# An antibody Fv against a putative Se/S carrier protein-like domain

The target was a putative Se/S carrier protein-like domain-containing protein from Bacillota.

Target sequence: MDYYLFAARSVTHAQRMERLLSDAGISAKIRRAGATITERGCGYTLEIPRRHAARAMQACRAGGVLPVKVLFVSDDGMQEVEL

Starting VH and VL, each numbered sequentially: VH: QVQLPESGPRLVKPSETLSLTCSVSGELIDDLIYAWTWIRQHPGKGLEWIGNIEILSPPAYSPSLKTRLTISIDTSKNQFYLRLNSATAADTAVYYCARAYRIRVKIIIGITFIDVWGQGTTVTVSS VL: DIVMTQSPLSLPVTPGEPASISCRSSQSLLSSDGYNYLDWYLQKPGQSPQLLIYLASNRASGVPDRFSGSGSGTYFTLKISRVEAEDVGVYYCMQRLTYPLTFGQGTKVEIK

Predicted starting complex, target first:
């Protein structure tokens, strides 16, 4: 099952993205993230279904709250998406 | 299975606009991980990259074609397009659309690889 | 622009024998991440190109292991350990380190 992770620096950053996504009709849960995702250790992610990721990114751009990075998760592992 | 048929007029008169459509099936064109690419092959010659488009970024164009070139995307039709203005005989080629897999491999810019190609469509520019 | 130069441009082969194609770039394709941004494609007669090798040495899915890529910096090699009749076509190297993406001129491989 393929999905995206939108990474945030802090829980507040993740909560702001979550609210923007909720307003756009996209449900996403905030999870704590490890060093492999954020390069600096602590962080947070929102799991976004693959089919919703473009709309989710548009909502983040429109709201001025951008993820630190976006990761694509698939059977082939976790890969950073170039945005 | 992903397929990328190209369509559009096969004969274009000089000075007119060359317009092609790539219809993407088996895949959503608005996926963040892909870039959508036009490539052409002149008669008896090799491959030439025309440009890329990504869902959330401006298109990238070959410098030699940039002033005449527009690439656009329509997510509701799952299609992307090539427009090349002021066509000349030098634009006669087989035109391919293709999918590129956009993965950051610890560099700022790059397309990991172009993995799916359309069947190609021949466009002739002549009177 | 990065100029890609292939050699030879025509390569007649005997089935069962090895074949080798070289590709030279006008600038190093080795990025600071340690990868060489060089791919190989095969265009079989009457077909669209297909990916063979990415990042200089990685075989694409479904590509037989008789194909191998090597090289770094400005010089790269595609090898076929035992040529088969189905391997005929035009082989292209392509760089994707910088825009514009550029291809070599192609190497036509055909059976003697």
């Amino acid at each position: 099952m393929d999905y995206y992770l939108f990474a945030a620096r802090s829980v507040t950053h993740a909560q702001r993205m979550e609210r923007l996504l909720s307003d756009a009709g996209i449900s996403a849960k905030i999870r704590r993230a490890g060093a492999t995702i954020t390069e600096r250790g602590c962080g947070y992610t929102l799991e976004i279904p693959r089919r919703h990721a473009a709309r989710a990114m548009q909502a983040c751009r429109a709201g001025g709250v951008l993820p630190v990075k976006v990761l694509f998760v698939s059977d082939d592992g976790m890969q950073e998406v170039e945005l | 299975q992903v397929q990328l048929p190209e369509s559009g007029p096969r004969l274009v008169k000089p000075s007119e606009t060359l317009s092609l459509t790539c219809s993407v099936s088996g895949e959503l064109i608005d996926d963040l991980i892909y870039a959508w690419t036009w490539i052409r092959q002149h008669p008896g010659k090799g491959l030439e990259w025309i440009g890329n488009i990504e869902i959330l970024s401006p298109p990238a164009y070959s410098p030699s074609l940039k002033t005449r070139l527009t690439i656009s995307i329509d997510t509701s039709k799952n299609q992307f397009y090539l427009r090349l203005n002021s066509a000349t005989a030098a634009d006669t080629a087989v035109y391919y659309c293709a999918r590129a897999y956009r993965i950051r491999v610890k560099i700022i810019i790059g397309i990991t690889f172009i993995d799916v190609w359309g069947q190609g469509t021949t466009v002739t520019v002549s009177s | 622009d990065i100029v890609m130069t292939q050699s030879p441009l025509s390569l007649p082969v005997t089935p069962g024998e090895p074949a080798s194609i070289s590709c030279r770039s006008s600038q190093s394709l080795l990025s600071s991440d340690g990868y060489n941004y060089l791919d190989w494609y095969l265009q079989k007669p009457g077909q669209s190109p297909q990916l063979l090798i990415y990042l200089a040495s990685n075989r694409a899915s479904g590509v037989p292991d008789r194909f191998s890529g090597s090289g770094s910096g400005t010089y790269f090699t595609l090898k076929i350990s035992r040529v088969e009749a189905e391997d005929v076509g035009v082989y292209y190297c392509m760089q994707r380190l910088t825009y514009p993406l550029t291809f070599g001129q192609g190497t036509k491989v055909e059976i003697k």

Every structure and binding outcome here came from computation, with nothing measured.

## The heavy-chain loops

The first step, VH Leu32Ser/Ile109Gln, gave a poorer predicted binder than the starting design, our initial reference. Leu32, in CDR-H1, had rested against target Tyr4, Ala53 and Ala54, while Ile109, in CDR-H3, only grazed target Glu82. The variant could not be placed reliably. Losing leucine's hydrophobic bulk was a plausible cause, though the mutations were not tested apart.

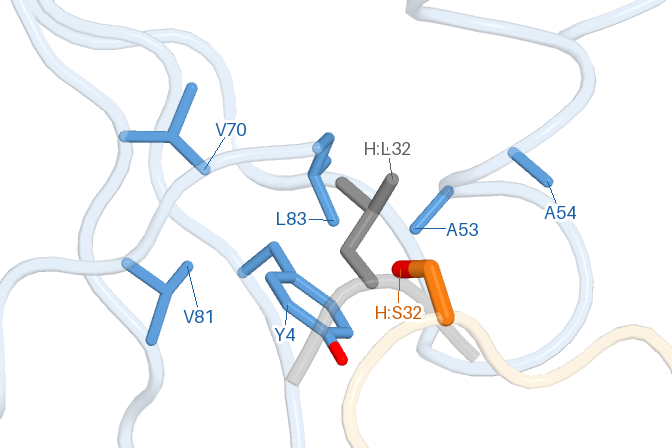
VH Leu32Ser near target Tyr4, Ala53 and Ala54, with the old side chain gray, the new one orange and target residues blue. The close-ups each come from a single predicted structure, whose polar contacts are dashed; the text goes by what most predictions agree on, which may be fewer bonds.

VH Leu56Phe, in CDR-H2, made a better predicted binder and became the reference. Leucine had lain against the target's helix at Met57, Gln58 and Arg61. Phenylalanine kept that packing and reached target Ala54, although a backbone hydrogen bond to Arg61 disappeared. VH Leu32 meanwhile traded target Ala54 for Phe6. The broad ring probably covered the helix more fully.

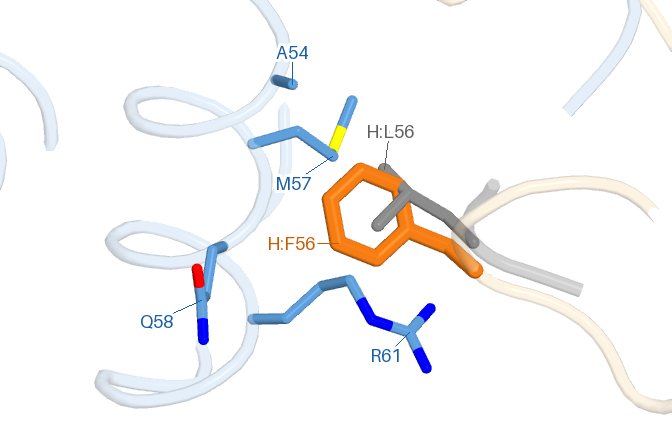
VH Leu56Phe beside target Ala54, Met57, Gln58 and Arg61.

With VH Arg102Glu/Ile103Gly came a far poorer predicted binder. In CDR-H3, Arg102 had hydrogen-bonded to the backbone of target Glu82 through both its main chain and its side chain, and Ile103 had leaned on target Gln79. No dependable pose remained. Glutamate may have been repelled by this acidic stretch, and glycine may have loosened the loop.

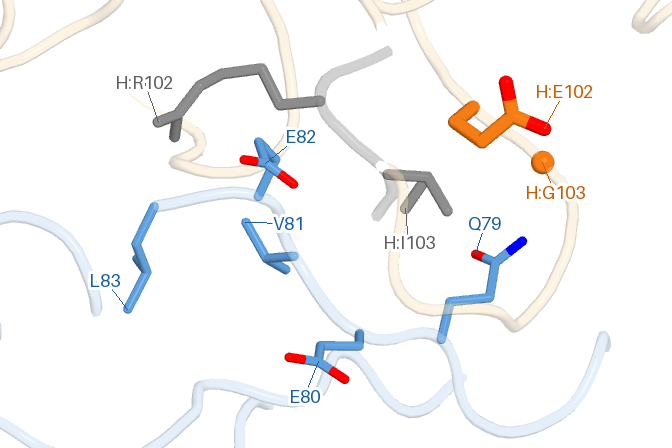
VH Arg102Glu/Ile103Gly laid onto the reference pose, beside target Gln79 through Leu83.

Next, VH Phe56Leu/Ile103Val/Ile108Leu produced a poorer predicted binder. The restored Leu56 regained its backbone bond to target Arg61 but packed only against Met57. Val103 still met target Gln79, and position 108 shifted from target Gln79 and Glu80 to Gly77 and Gln79. Reduced coverage of the helix was the likeliest explanation, in line with the earlier single mutation.

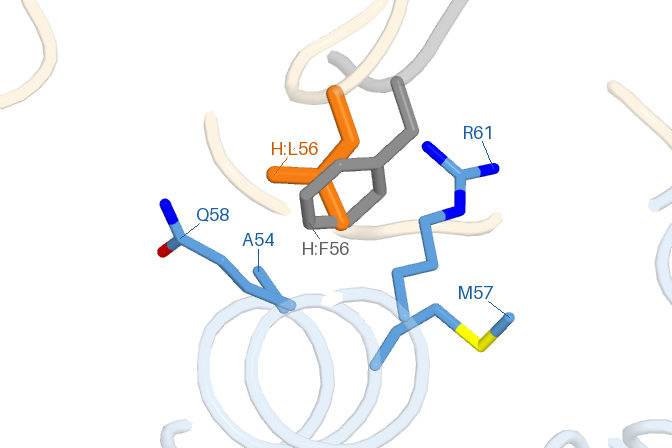
VH Phe56Leu beside target Ala54, Met57, Gln58 and Arg61.

VH Asp30Val/Ile103Tyr was a comparable predicted binder, so the reference stayed. Valine met target Ala54 just as aspartate had, suggesting that this contact needed no charge. Tyr103 left target Gln79 and only brushed Glu80 and Glu82, while VH Ile107 and Ile111 picked up target Arg40 and Gln79, respectively.

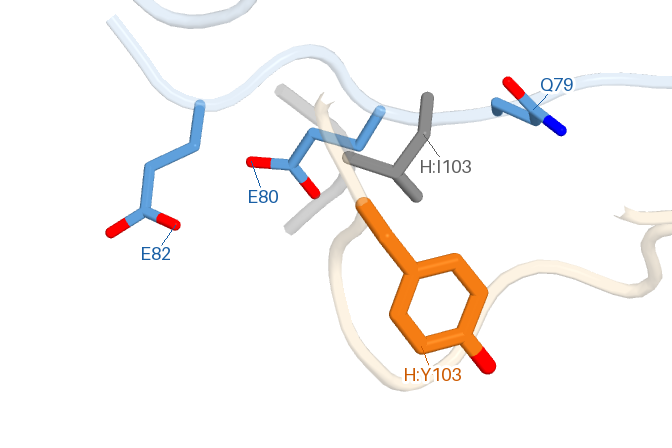
VH Ile103Tyr near target Gln79, Glu80 and Glu82.

## The polar contacts of CDR-H1 and CDR-H3

A far poorer predicted binder resulted from VH Asp31Ser/Tyr34Val. Asp31 had formed a salt bridge with target Arg50 and a hydrogen bond with target Tyr4, and Tyr34 had also hydrogen-bonded to Arg50. Serine lacks the charge and valine the hydroxyl, so dismantling this network probably explained why the model found no convincing pose.

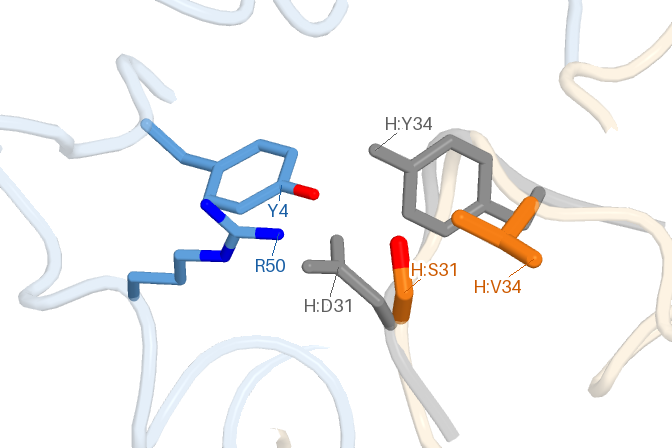
VH Asp31Ser/Tyr34Val beside target Tyr4 and Arg50.

VH Arg102Met, on its own, was a far poorer predicted binder as well. Methionine is long and flexible, but its side chain cannot donate the hydrogen bond that arginine made to the backbone of target Glu82. The loss of a reliable pose suggested that the positively charged guanidinium group mattered.

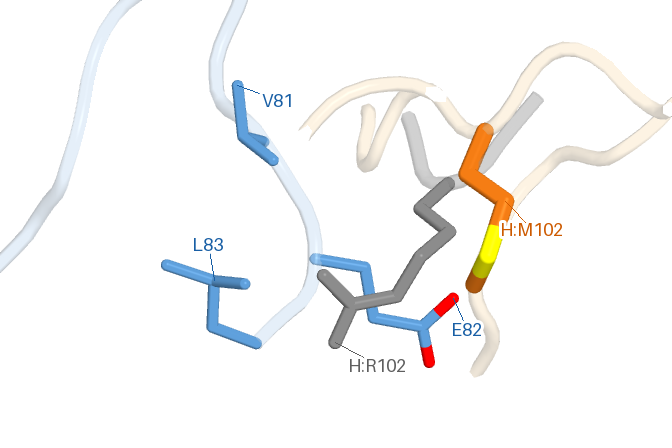
VH Arg102Met beside target Val81, Glu82 and Leu83.

The following step, VH Asp31Ser/Leu32Arg, yielded a much poorer predicted binder, with its placement unresolved. Asp31 could no longer pair with target Arg50. Leu32 had nestled among target Tyr4, Phe6, Ala53 and Met57, a largely nonpolar patch where burying a charge would be costly. Either mutation could have been responsible.

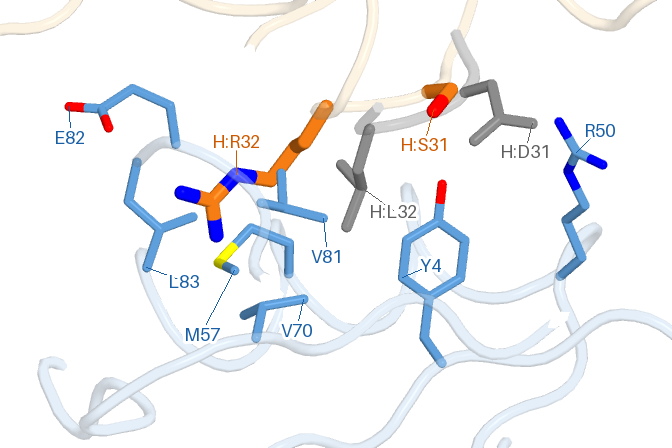
VH Asp31Ser/Leu32Arg laid onto the reference pose, near target Tyr4, Arg50 and Met57.

For VH Leu32Lys/Arg102Ile, the result was a far poorer predicted binder with no trustworthy pose. Lysine brought a charge to leucine's hydrophobic site, and isoleucine removed the side-chain bond to target Glu82. Since replacing Arg102 alone had already been damaging, lysine's share could not be judged.

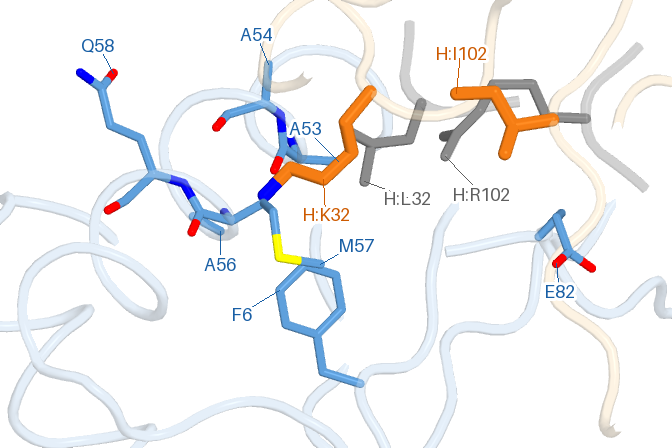
VH Leu32Lys/Arg102Ile laid onto the reference pose, near target Phe6, Ala53, Met57 and Glu82.

## Around the target's helix and C-terminal end

VH Leu28Gly/Leu32Ile led to a poorer predicted binder. Glycine gave up Leu28's contact with target Arg51. Ile32 touched target Tyr4, Ala53 and Ala54, but lost Phe6, Met57 and a backbone hydrogen bond to Tyr4. Branching close to the backbone may have suited this site less well, though the glycine could also have contributed.

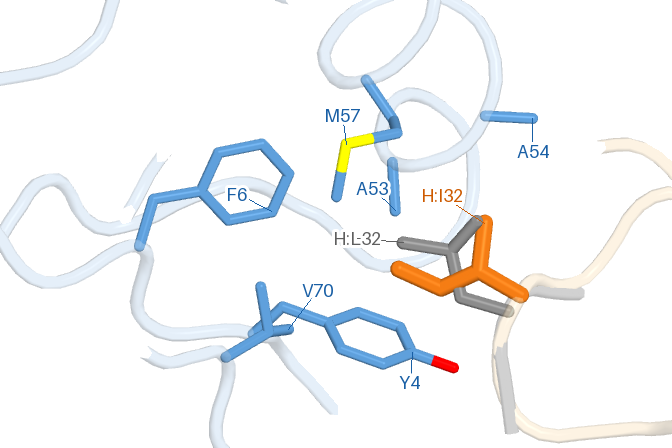
VH Leu32Ile among target Tyr4, Phe6, Ala53, Ala54 and Met57.

VH Ser57Lys was a better predicted binder and took over as the reference. This CDR-H2 serine had made no lasting contact, whereas lysine reached the target's C-terminal Leu83. Its long aliphatic stem supplied packing, and its charge may have suited the acidic end of the target, although no salt bridge appeared.

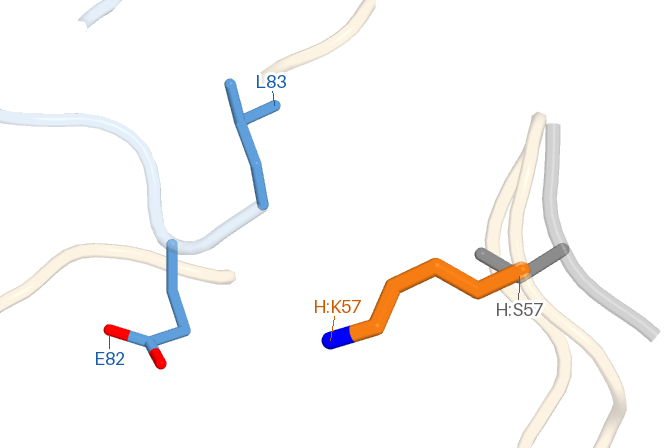
VH Ser57Lys near target Glu82 and Leu83.

Tried alone, VH Ile103Tyr gave an equally good predicted binder and was not kept. Tyrosine lay against target Gln79 as isoleucine had. The position seemed to accept a larger side chain without profiting from it.

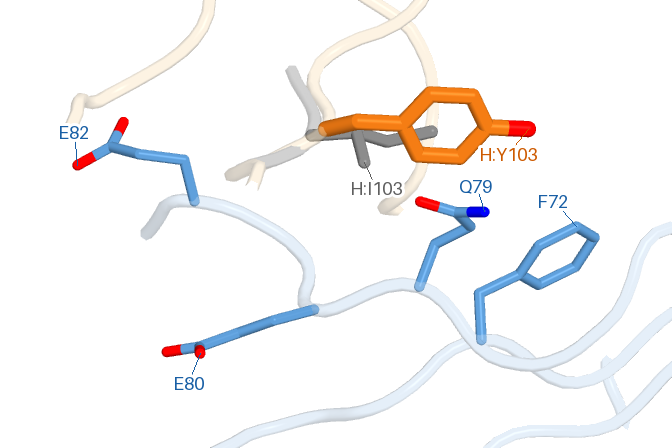
VH Ile103Tyr near target Phe72, Gln79, Glu80 and Glu82.

VH Ile33Leu/Phe56Leu/Phe113Arg turned out a far poorer predicted binder that could not be positioned with confidence. Ile33 had touched target Phe72 and made a backbone hydrogen bond to Tyr4, and Phe56 had covered the helix. Phe113 had no persistent target contact, but a charge there might have disturbed the base of CDR-H3. The cause could not be narrowed to one mutation.

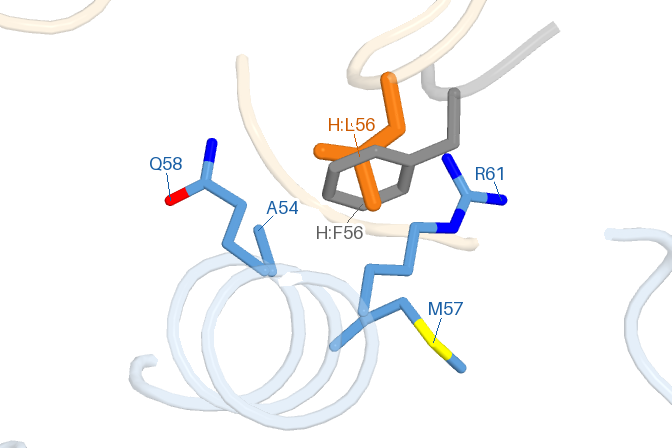
VH Phe56Leu beside target Ala54, Met57, Gln58 and Arg61.

The pair VH Leu28Asn/Phe56His made a much poorer predicted binder, again lacking a credible pose. Leu28 no longer held a stable target contact in this reference, so suspicion fell mainly on position 56. Histidine, though aromatic, is smaller and more polar than phenylalanine, and may have matched target Ala54 and Met57 badly.

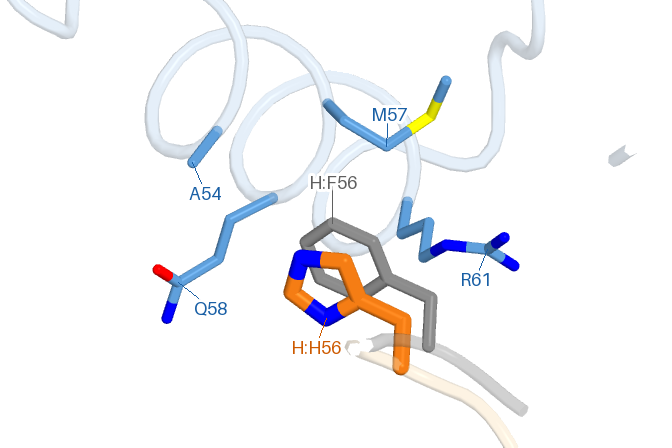
VH Phe56His beside target Ala54, Met57, Gln58 and Arg61.

## The rim and core of the interface

VH Val105Ser/Ile111Arg gave a better predicted binder, which became the reference. Neither original CDR-H3 residue had consistently touched the target. Ser105 now skimmed target Glu80, and Arg111 just reached target Asp76. Polar and positive groups plausibly suited this acidic rim, but such faint contacts explained the gain only in part.

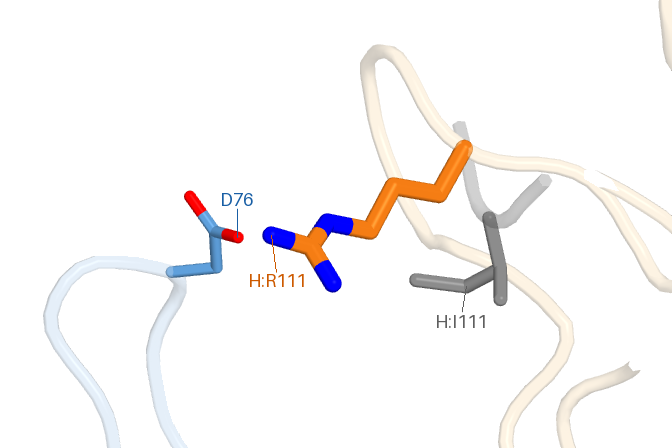
VH Ile111Arg near target Asp76, with the old binder laid onto the new pose.

Combining VH Ile109Gly with VL Tyr37Ala/Asn58Lys produced a better predicted binder, and all three mutations were carried forward. These positions, in CDR-H3, CDR-L1 and CDR-L2, had no sustained contact with the target before or after. The contacts therefore left the improvement unexplained.

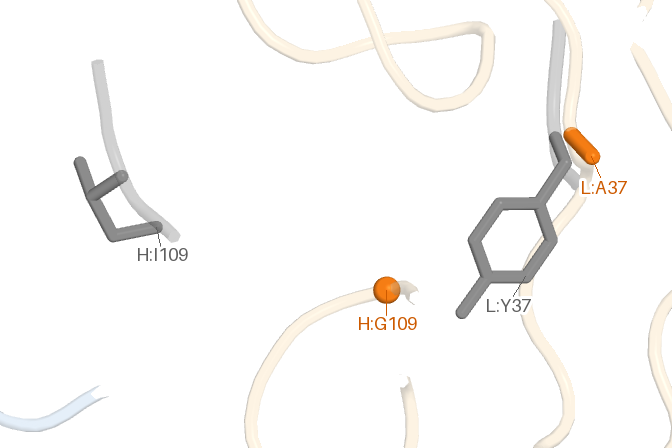
VH Ile109Gly and VL Tyr37Ala, with the old binder laid onto the new pose and no target residue close enough to show.

VH Ile55Leu was neither a better nor a poorer predicted binder, and the reference stood. Both isomers only grazed target Ala54 from CDR-H2, so their different branching probably had little to act on.

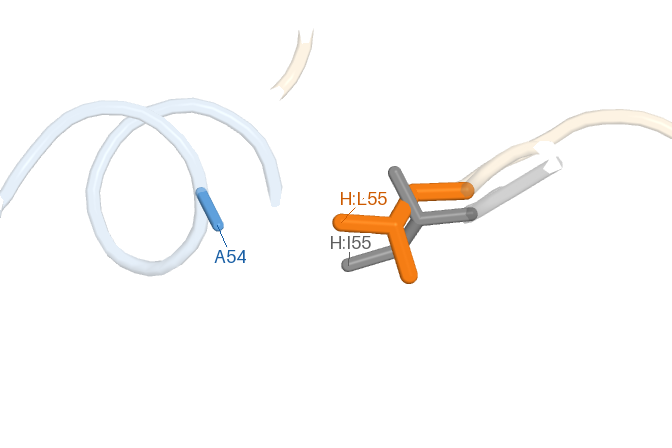
VH Ile55Leu near target Ala54.

VH Asp31Ile/Leu32Val proved a far poorer predicted binder, without a reliable pose. Isoleucine could supply neither the salt bridge to target Arg50 nor the hydrogen bond to Tyr4. Valine was also shorter than the leucine that had reached target Tyr4, Phe6 and Ala53, so polar pairing and packing may both have suffered.

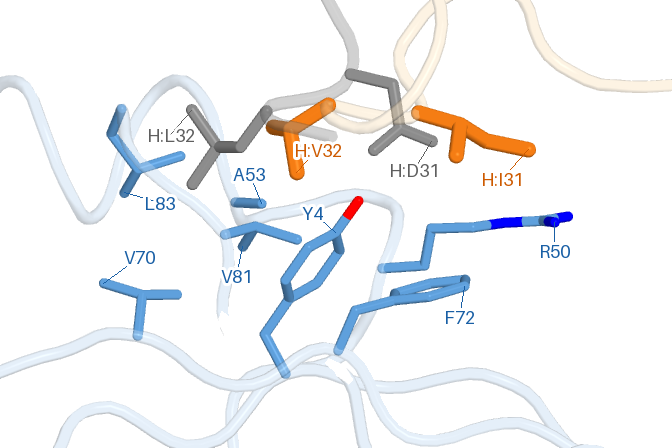
VH Asp31Ile/Leu32Val near target Tyr4, Arg50 and Ala53.

## What the predictions favored

The best design carried VH Leu56Phe/Ser57Lys/Val105Ser/Ile109Gly/Ile111Arg and VL Tyr37Ala/Asn58Lys. It was a far better predicted binder than the start, with a confidently modelled interface.

Its sequence: VH: QVQLPESGPRLVKPSETLSLTCSVSGELIDDLIYAWTWIRQHPGKGLEWIGNIEIFKPPAYSPSLKTRLTISIDTSKNQFYLRLNSATAADTAVYYCARAYRIRSKIIGGRTFIDVWGQGTTVTVSS VL: DIVMTQSPLSLPVTPGEPASISCRSSQSLLSSDGYNALDWYLQKPGQSPQLLIYLASKRASGVPDRFSGSGSGTYFTLKISRVEAEDVGVYYCMQRLTYPLTFGQGTKVEIK

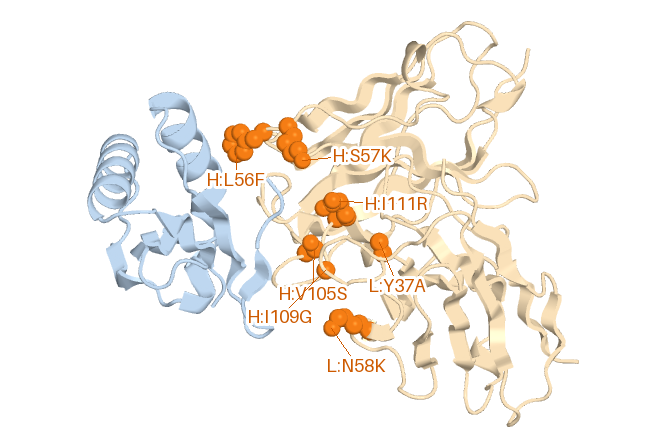
The whole final complex, with the target pale blue, the binder pale orange and side chains that differ from the start as orange spheres.

The predictions favored an interface carried by VH. In CDR-H1, that meant acidic Asp31 and hydrogen-bonding Tyr34 facing target Arg50, with Leu32 against target Tyr4, Phe6 and Ala53, and Ile33 against Phe72. Evidence here came from combined mutations, but every variant that replaced one of these residues fared worse.

In CDR-H2, single mutations supported a large hydrophobic ring at 56, covering the target's helix at Ala54, Met57, Gln58 and Arg61, and a long lysine at 57 reaching target Leu83.

In CDR-H3, the models favored Arg102 bonded to the backbone of target Glu82. Arg104, never mutated, paired with the backbone of target Glu80 and formed salt bridges to Glu80 and Glu82, while Ile103 and Ile108 rested on Gln79. VH positions 30, 55 and 103 tolerated some variation.

The predictions argued against removing the charge at VH 31 or 102, putting shorter, beta-branched or charged residues at VH 32, and replacing the ring at VH 56 with something smaller or more polar.